Side-chain changes in a minibinder against a Thalassiosira oceanica protein

How can a small protein cover exposed aromatic and aliphatic side chains while also satisfying the polar and charged groups scattered among them? That is the problem posed by this largely helical site on a cyclic nucleotide-binding domain-containing protein from Thalassiosira oceanica. All structures and binding effects described here are computed predictions, not laboratory measurements.

Target sequence: MIQKRVSKGDAEAINHLAGQYFKGYLGLTKDIPRAIELWIEAAELGSVEAHYNLGFIYSVEEDKPRGIRHWQEAAMKGHVFSRHMLGNSEFNEGNCKLAVQHWMISAKLGCEHSLDNIKKMFIDGEATKAHYAEALRGYGDAVEETTSHQREKAKRLCV

Starting minibinder, 63 residues: MTVEEILKIAVEKFFNPLEKEKLDSIVEELIKEFPDVKAKNPSEVKEILIELIFLLRDKLAKQ

The predicted pose of the binder on its target:
């Protein structure tokens, strides 16, 4: 048996095709089962976005452990909002310490929603001032890096 | 079952209660956008739930 290697670009193309079958927002002509099949294929081929999408799908199918494993795959590959969702999953299970750990990682990658959750946890006494200060600094560094790139790209003489 | 009832399930089961204020704003927008959508059976509830979860997460992630 010859196993053919596919590029990451091909995997994301399959993910985008799945999105087309899913599109229609409560519309008349869509094929959600087909979209799911294509997302499973795209994830097997290494699509980060397909793993992110499947995290939600398997949660609805009452297979939360499988959904979490998909978000873990996406998060390990740098997907910021998948890391945020892992934090939300731990919080909803009552695991506040693990939730903060995930949100610290995503906040340092620029996720404002994770930073906000850590702030609320600090106010409620479930996270330390040190947690919030570290998250805020890491978030600020990530945002400064992004803003500096945009200032360079959109440079104007009039400040 | 209405869009509003399904959105309440989505928020309660699949999203973080710490994010409620942000989600409430998005929920109001979606109810106004889809006033005539109703699920008639469990299969339709599941499909509409998936669609609404994706809409909620996409709008939340873009903030």
């Amino acid at each position: 048996m010859i196993q053919k290697r596919v590029s990451k670009g091909d995997a994301e193309a399959i993910n985008h095709l799945a999105g087309q079958y899913f599109k229609g927002y409560l519309g008349l002509t869509k094929d959600i089962p087909r979209a799911i099949e294509l997302w499973i294929e795209a994830a097997e081929l290494g699509s980060v976005e397909a793993h992110y999408n499947l995290g939600f799908i398997y949660s609805v199918e009452e297979d939360k452990p499988r959904g979490i494993r998909h978000w873990q795959e996406a998060a390990m590959k740098g997907h910021v909002f998948s890391r945020h969702m892992l934090g939300n999953s731990e919080f909803n299970e009552g695991n506040c310490k693990l939730a903060v750990q995930h949100w610290m990682i995503s906040a340092k990658l620029g996720c404002e929603h994770s930073l906000d959750n850590i702030k609320k946890m600090f106010i409620d006494g479930e996270a330390t001032k040190a947690h919030y200060a570290e998250a805020l600094r890491g978030y600020g560094d990530a945002v400064e890096e992004t803003t500096s790139h945009q200032r360079e790209k959109a440079k104007r003489l009039c400040v | 079952m209405t869009v509003e009832e399904i959105l309440k399930i989505a928020v309660e089961k699949f999203f973080n209660p710490l994010e409620k204020e942000k989600l409430d704003s998005i929920v109001e927008e979606l109810i106004k956008e889809f006033p005539d959508v109703k699920a008639k059976n469990p299969s339709e509830v599941k499909e509409i739930l998936i669609e609404l979860i994706f809409l909620l997460r996409d709008k939340l992630a873009k903030q």

Each variant is built from the best design so far, called the reference, and compared with it. Changes are always in the binder, and they carry forward only when the variant becomes the new reference.

Is the Ala61Glu variant predicted to bind better than, worse than or the same as the reference? About the same, so alanine stays. Near the end of helix 3, Ala61 rests against the target's Phe81. Glutamate keeps that contact and reaches the target's Tyr52 with a hydrogen bond, while binder Glu51 leaves target Phe22. The new bond may only repay the cost of taking a carboxylate out of water.

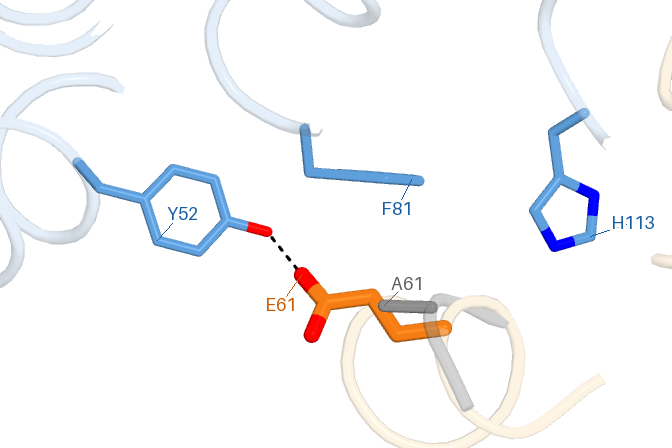
Ala61Glu beside target Tyr52, Phe81 and His113, with the old side chain gray, the new one orange and target residues blue. These views use one predicted model apiece and draw its polar contacts as dashes; only those that persist from model to model count as bonds in the text.

How do Ile50Leu and Ile53Leu together affect recognition of the target? Predicted recognition improves, and this variant becomes the reference. Both helix 3 positions keep their target partners: Phe22, Ile57 and Val60 for position 50, and Phe56 for position 53. Elsewhere, binder Phe14 gains contact with target Trp71 and Met85 and a backbone hydrogen bond to target Asn88, although binder Pro17 and Glu19 lose contacts. Leucine branches farther from the backbone and may let the helices settle differently, but neither change can be credited alone.

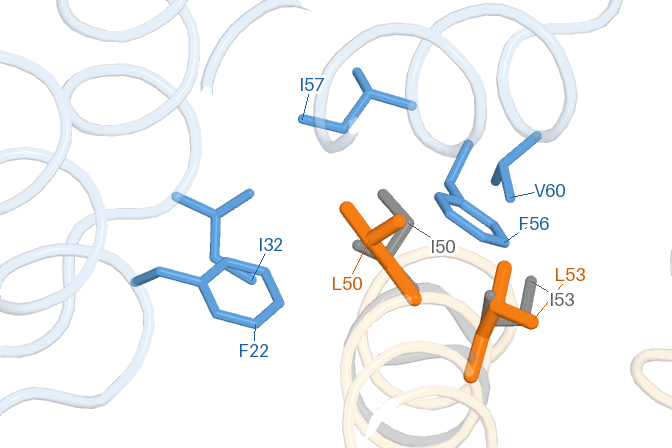
Ile50Leu and Ile53Leu with target Phe22, Phe56, Ile57 and Val60.

Is the variant with Lys13Met and Phe14Tyr going to bind worse? Yes, far worse in the prediction. On helix 1, Met13 cannot replace lysine's salt bridge to target Glu62. Tyr14 hydrogen-bonds to the backbone of target Ser59 but loses the ring's contacts with target Phe56, Trp71 and Met85. The hydroxyl may draw the ring out of its hydrophobic seat, though the lost charge could also matter.

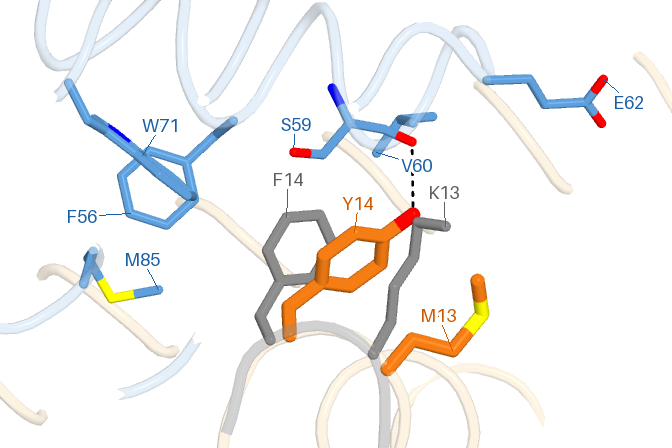
Lys13Met and Phe14Tyr with target Phe56, Ser59, Glu62, Trp71 and Met85.

Do Phe14Thr and Leu53Arg compromise recognition? Yes, modelled recognition is compromised. Of phenylalanine's target partners, the small Thr14 keeps only Phe56. Arg53 trades packing against that same ring for hydrogen bonds to its backbone and to target Ser59, and the salt bridges to target Glu61 and Glu62 disappear. The new polar bonds seem a poor exchange for what is lost.

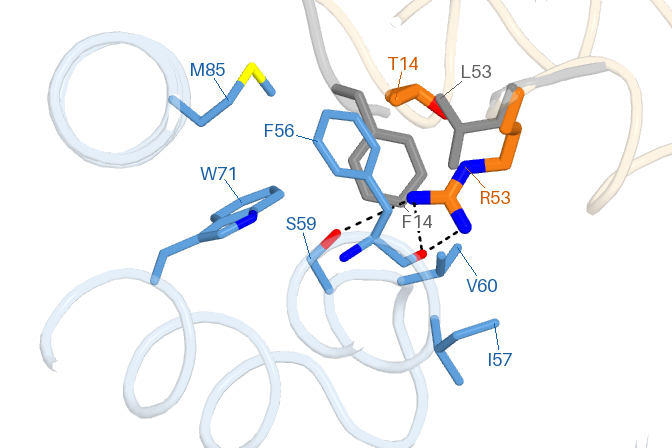
Phe14Thr and Leu53Arg with target Phe56, Ser59, Trp71 and Met85.

With Glu19Asn and Arg57Met, does the binder hold the target more tightly or more loosely? Far more loosely, by prediction. Glu19, on helix 2, hydrogen-bonds to target His84 and Asn88, whereas the shorter, neutral asparagine turns to target Asp116. On helix 3, Met57 keeps target Phe56 and gains Phe81, but gives up arginine's contact with target Tyr52 and its bond to Asn53. Both positions lose polar partners, so the blame cannot be divided.

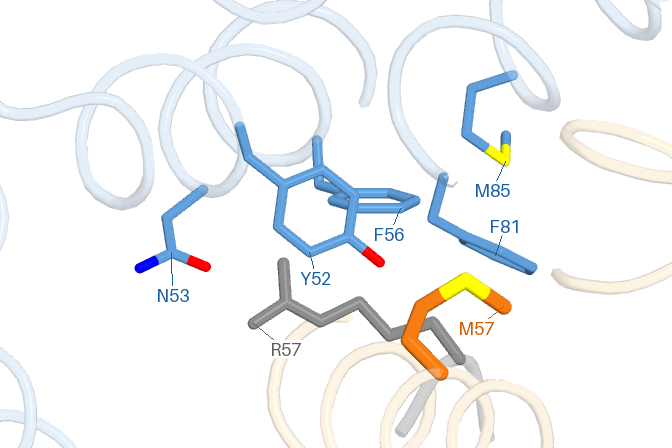
Arg57Met with target Tyr52, Asn53, Phe56 and Phe81.

Is Glu47Thr better, worse or the same for binding? The same, as computed, and glutamate stays. In the reference, this helix 3 residue forms a salt bridge with target Lys30 and leans on target Ile32. Threonine loses the bridge and only grazes Ile32, suggesting that these contacts contribute little.

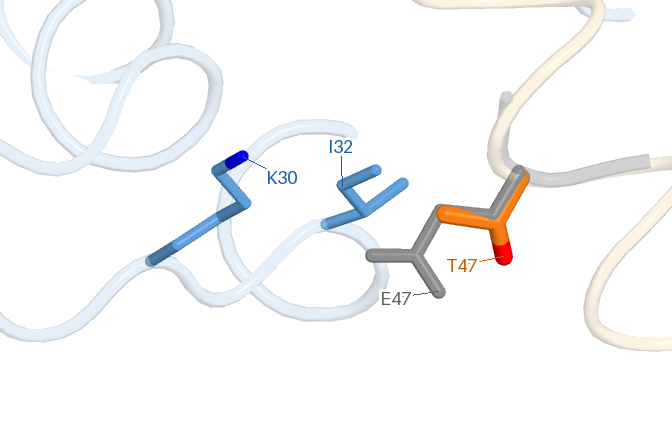
Glu47Thr beside target Lys30 and Ile32.

What do Leu18Phe and Arg57Phe do to recognition? Predicted recognition suffers greatly. On helix 2, Phe18 stays against target Phe91, Asn117, Lys120 and Met121, but loses leucine's contact with target Trp103 and the backbone hydrogen bond to Lys120. Phe57 lies against target Phe56 and Met85, abandoning Tyr52 and Asn53, and binder Leu53 also comes off Phe56. The rigid rings may together disturb the fit, but neither is tested alone.

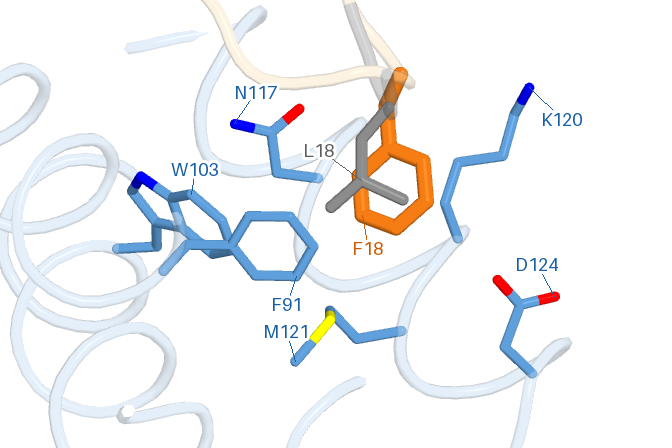
Leu18Phe among target Phe91, Trp103, Asn117, Lys120 and Met121.

Will the variant with Glu12Gln and Glu19Lys bind worse? Yes, it is expected to bind far worse. Glu12, on helix 1, only brushes target Asn92, and glutamine finds no steady partner. Lys19 loses the hydrogen bonds to target His84 and Asn88 and sits loosely near target Lys120, a like charge. The charge reversal is the likelier cause, an inference consistent with the earlier Asn19 variant.

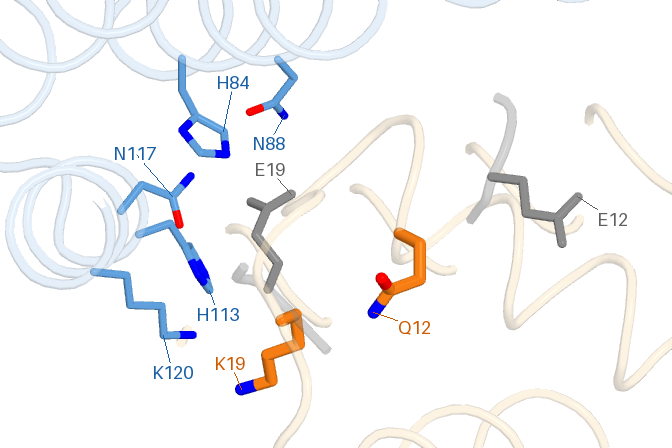
Glu12Gln and Glu19Lys with target His84, Asn88 and Lys120.

Does Asn16Gln compromise recognition? No, predicted recognition is essentially unaffected, and the reference stands. In the loop between helices 1 and 2, Asn16 hydrogen-bonds to target Asn88 and touches target Phe91. The longer glutamine keeps only the packing, so this hydrogen bond appears dispensable.

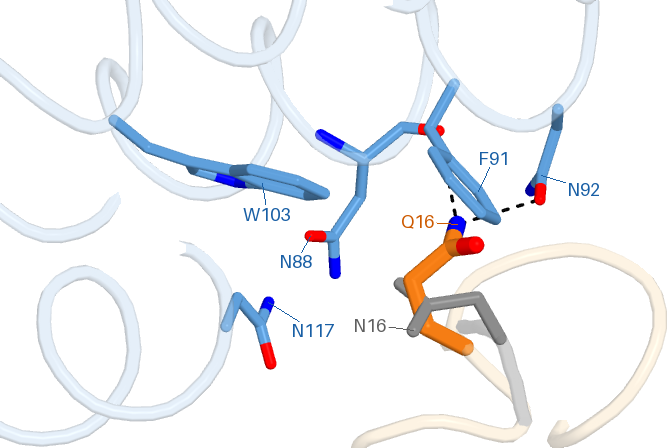
Asn16Gln near target Asn88, Phe91 and Asn92.

Does the Leu18Tyr variant bind more tightly or more loosely than the reference? More tightly, by prediction, and it becomes the new reference. Tyrosine gives up target Trp103 but preserves the packing against target Phe91, Asn117, Lys120 and Met121, along with the backbone bond to Lys120. It also adds a hydrogen bond to target Asp124. A ring with a hydroxyl tip plausibly suits a hydrophobic patch that ends in a carboxylate. The earlier Phe18 lacks that tip, although its companion change clouds the comparison.

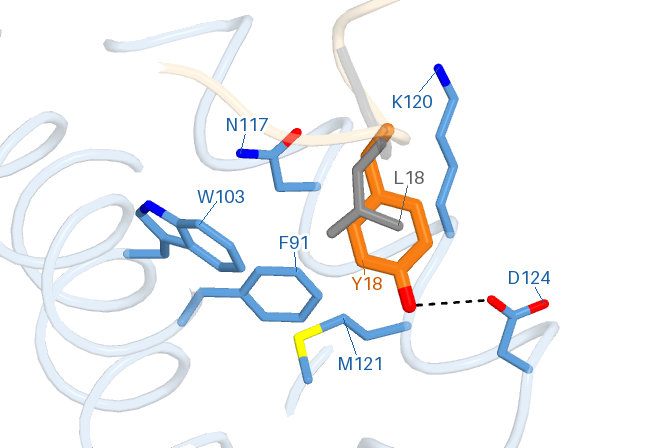
Leu18Tyr among target Phe91, Trp103, Lys120, Met121 and Asp124.

Is the variant with Lys13Arg and Gln63Leu better, worse or the same? Its computed binding is about the same, so neither change is kept. Arg13 preserves the salt bridge to target Glu62 and adds a bond to the backbone of target Ser59. At the binder's C-terminus, glutamine and leucine alike merely skim target Glu112 and His113. Either positive side chain seems adequate at position 13.

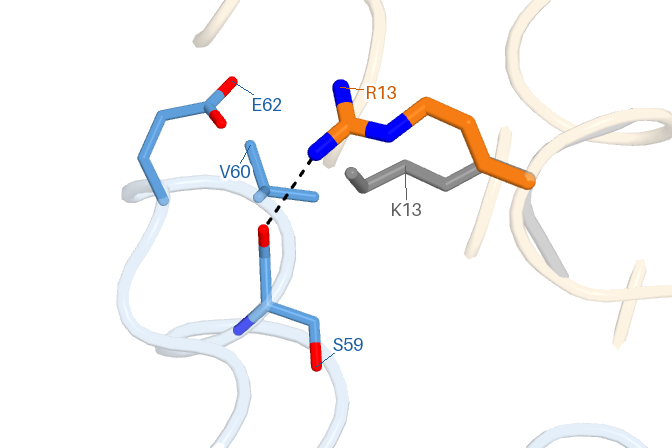
Lys13Arg beside target Ser59, Val60 and Glu62.

How does recognition respond to Asn16Thr with Arg57Phe? It suffers in the prediction. Thr16 loses the hydrogen bond to target Asn88, instead nestling against that residue and target Phe91 and Trp103. Phe57 again exchanges target Tyr52 and Asn53 for Met85, and binder Glu51 loses packing against target Lys30 and Ile32. Since Gln16 sheds the same hydrogen bond harmlessly, suspicion falls on the ring at 57, though threonine is not cleared.

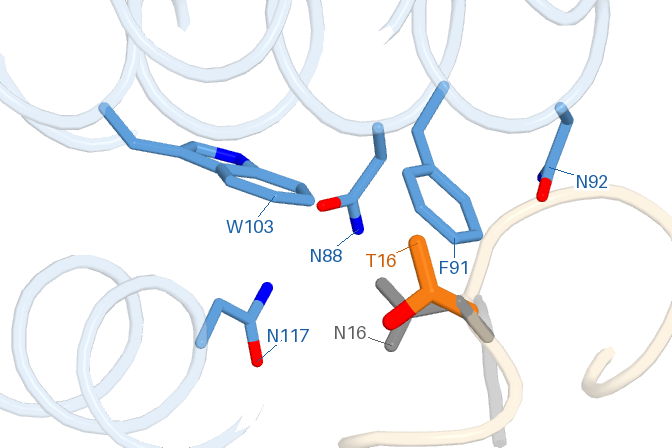
Asn16Thr near target Asn88, Phe91 and Trp103.

Is the Pro17Trp variant going to bind worse? No, about equally in the model, and proline stays. At the start of helix 2, Pro17 hardly reaches target Phe91, and tryptophan makes no lasting contact. A large hydrophobic group presumably offers little without a surface to bury itself against.

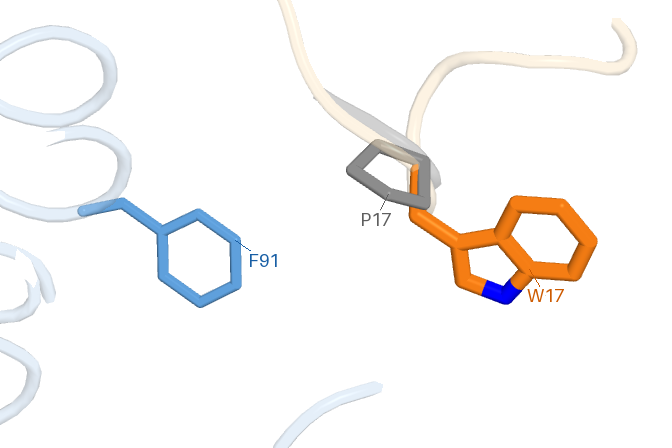
Pro17Trp with target Phe91.

Does Glu12Leu compromise recognition? No, computed recognition is much as before, and the reference is unchanged. Both side chains make only glancing contact with target Asn92, so the charge at this helix 1 position appears unimportant to the interface.

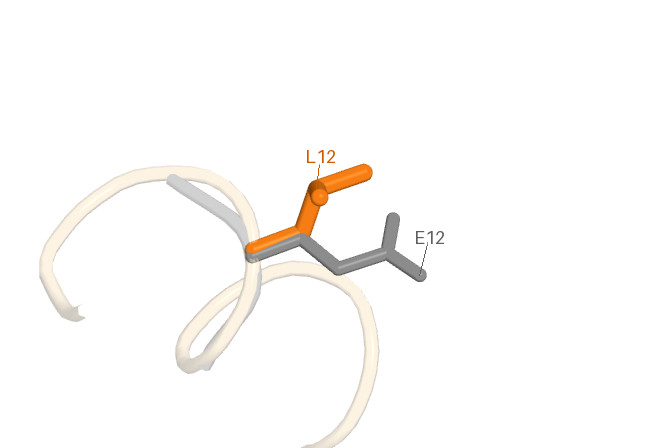
Glu12Leu, with no target residue close enough to be drawn.

Does Phe14Met make binding tighter or looser? Looser, according to the prediction. Methionine keeps target Ser59 and Val60 but loses target Phe56, Trp71 and Met85, as well as the backbone bond to Asn88. Binder Lys46 also slips off Val60. This single change suggests that hydrophobicity alone is insufficient here, with a flexible chain unable to cover what a flat ring does.

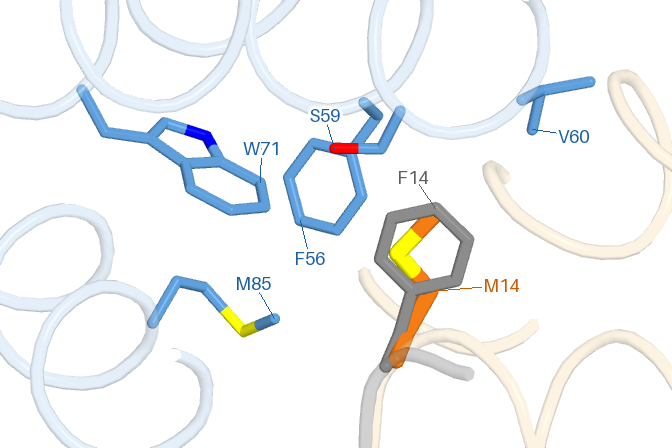
Phe14Met among target Phe56, Ser59, Val60, Trp71 and Met85.

Is Phe14Leu better, worse or the same as the reference? Predicted binding is worse. Leucine retains target Phe56 and the backbone bond to target Asn88, but no longer reaches target Ser59, Val60, Trp71 or Met85. Leucine and methionine thus each cover a different part of a surface that phenylalanine appears to span whole.

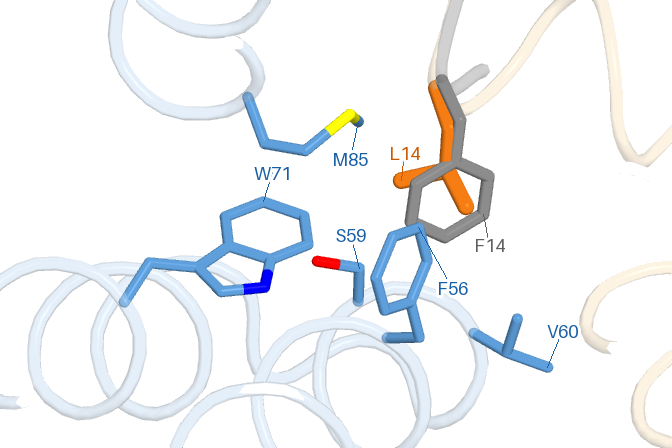
Phe14Leu among target Phe56, Ser59, Val60, Trp71 and Met85.

What is the effect of Phe54Leu with Leu60Asn on recognition? Modelled recognition suffers severely. In the middle of helix 3, Phe54 contacts target Phe22, Trp39, Asn53, Phe56 and Ile57, of which leucine keeps only the phenylalanines. Farther along, Asn60 preserves the backbone bond to target His113 but loses leucine's packing against that residue and target Phe81. Thinner hydrophobic cover probably explains the result, with each change's share unknown.

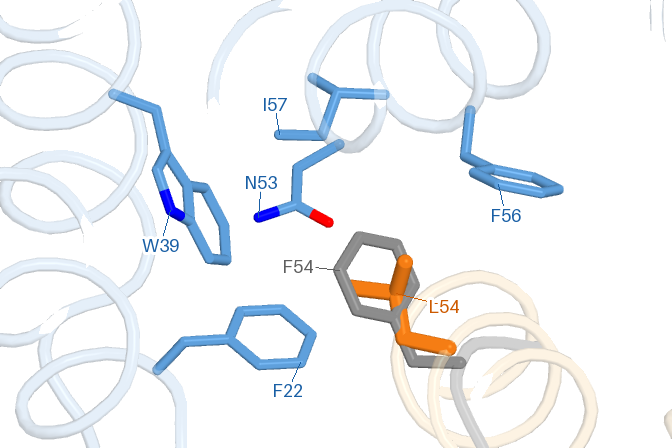
Phe54Leu among target Phe22, Trp39, Asn53, Phe56 and Ile57.

Will the variant with Lys13Ala and Leu50Tyr bind worse? Yes, far worse by prediction. The binder cannot be placed reliably on the target, so there are no new contacts to interpret. Alanine cannot form the salt bridge to target Glu62, and tyrosine may be too bulky where Leu50 meets target Phe22 and Ile57, but the cause remains conjecture.

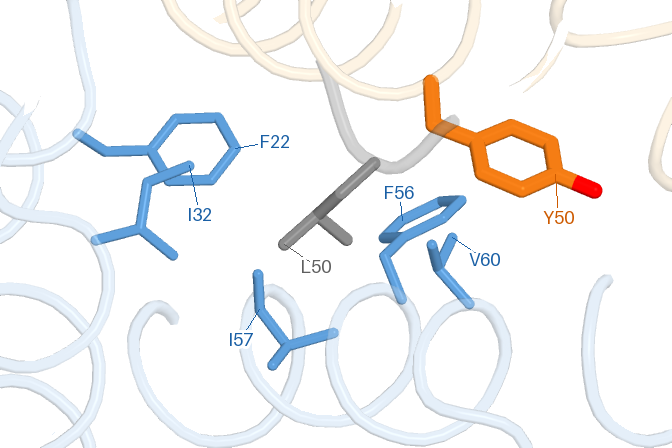
Leu50Tyr with target Phe22, Ile32, Phe56, Ile57 and Val60.

Do Pro17Leu and Arg57Ile compromise recognition? No, predicted recognition is about level, and the reference stands. Leu17 has no stable partner. Ile57 keeps target Phe56 while losing target Tyr52 and the bond to Asn53, and binder Glu19 gains a bond to target Asn117. Arginine therefore seems replaceable, and losing its contacts is unlikely to be the whole explanation for the Met57 and Phe57 variants.

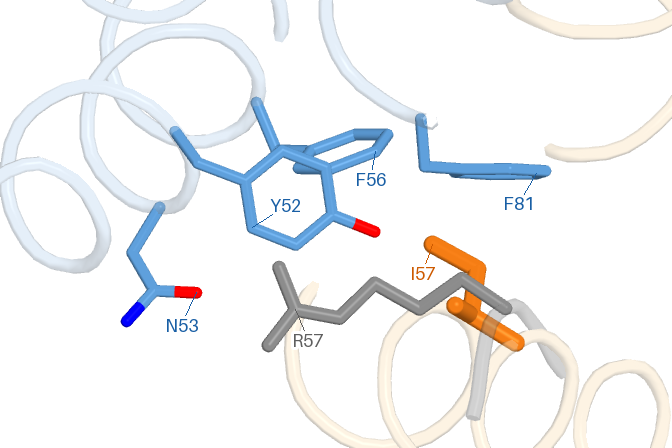
Arg57Ile with target Tyr52, Asn53, Phe56 and Phe81.

The best design overall carries Leu18Tyr, Ile50Leu and Ile53Leu. It is predicted to bind better than the starting design, with a confidently modelled interface.

Final sequence: MTVEEILKIAVEKFFNPYEKEKLDSIVEELIKEFPDVKAKNPSEVKEILLELLFLLRDKLAKQ

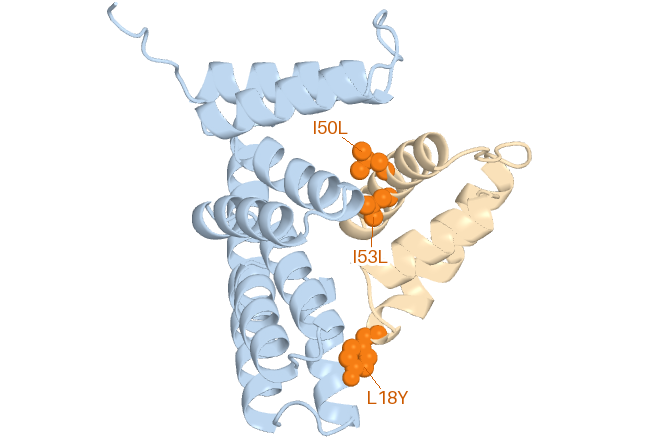
The final complex, with the target pale blue, the binder pale orange and side chains that differ from the start as orange spheres.

The predictions favor a binder that matches the shape of this target's hydrophobic patches and pairs with the polar groups beside them. Single changes give the clearest evidence: phenylalanine at binder position 14 to span target Phe56, Val60, Trp71 and Met85, and tyrosine at 18 to cover target Phe91 and Met121 while reaching Asp124. Paired changes support, less directly, a helix 3 face of Leu50, Leu53, Phe54 and Leu60, a glutamate at 19 for target His84 and Asn88, and lysine or arginine at 13 for target Glu62.

Binder positions 12, 17, 47, 61 and 63 tolerate substitution without predicted gain, as do 16 with glutamine and 57 with isoleucine, and an extra hydrogen bond does not always help. The predictions argue against smaller or hydroxyl-bearing side chains at 14. With the caution owed to paired changes, they also argue against removing or reversing the charge at 19, placing aromatic rings at 50 or 57, and making the hydrophobic face of helix 3 smaller or more polar.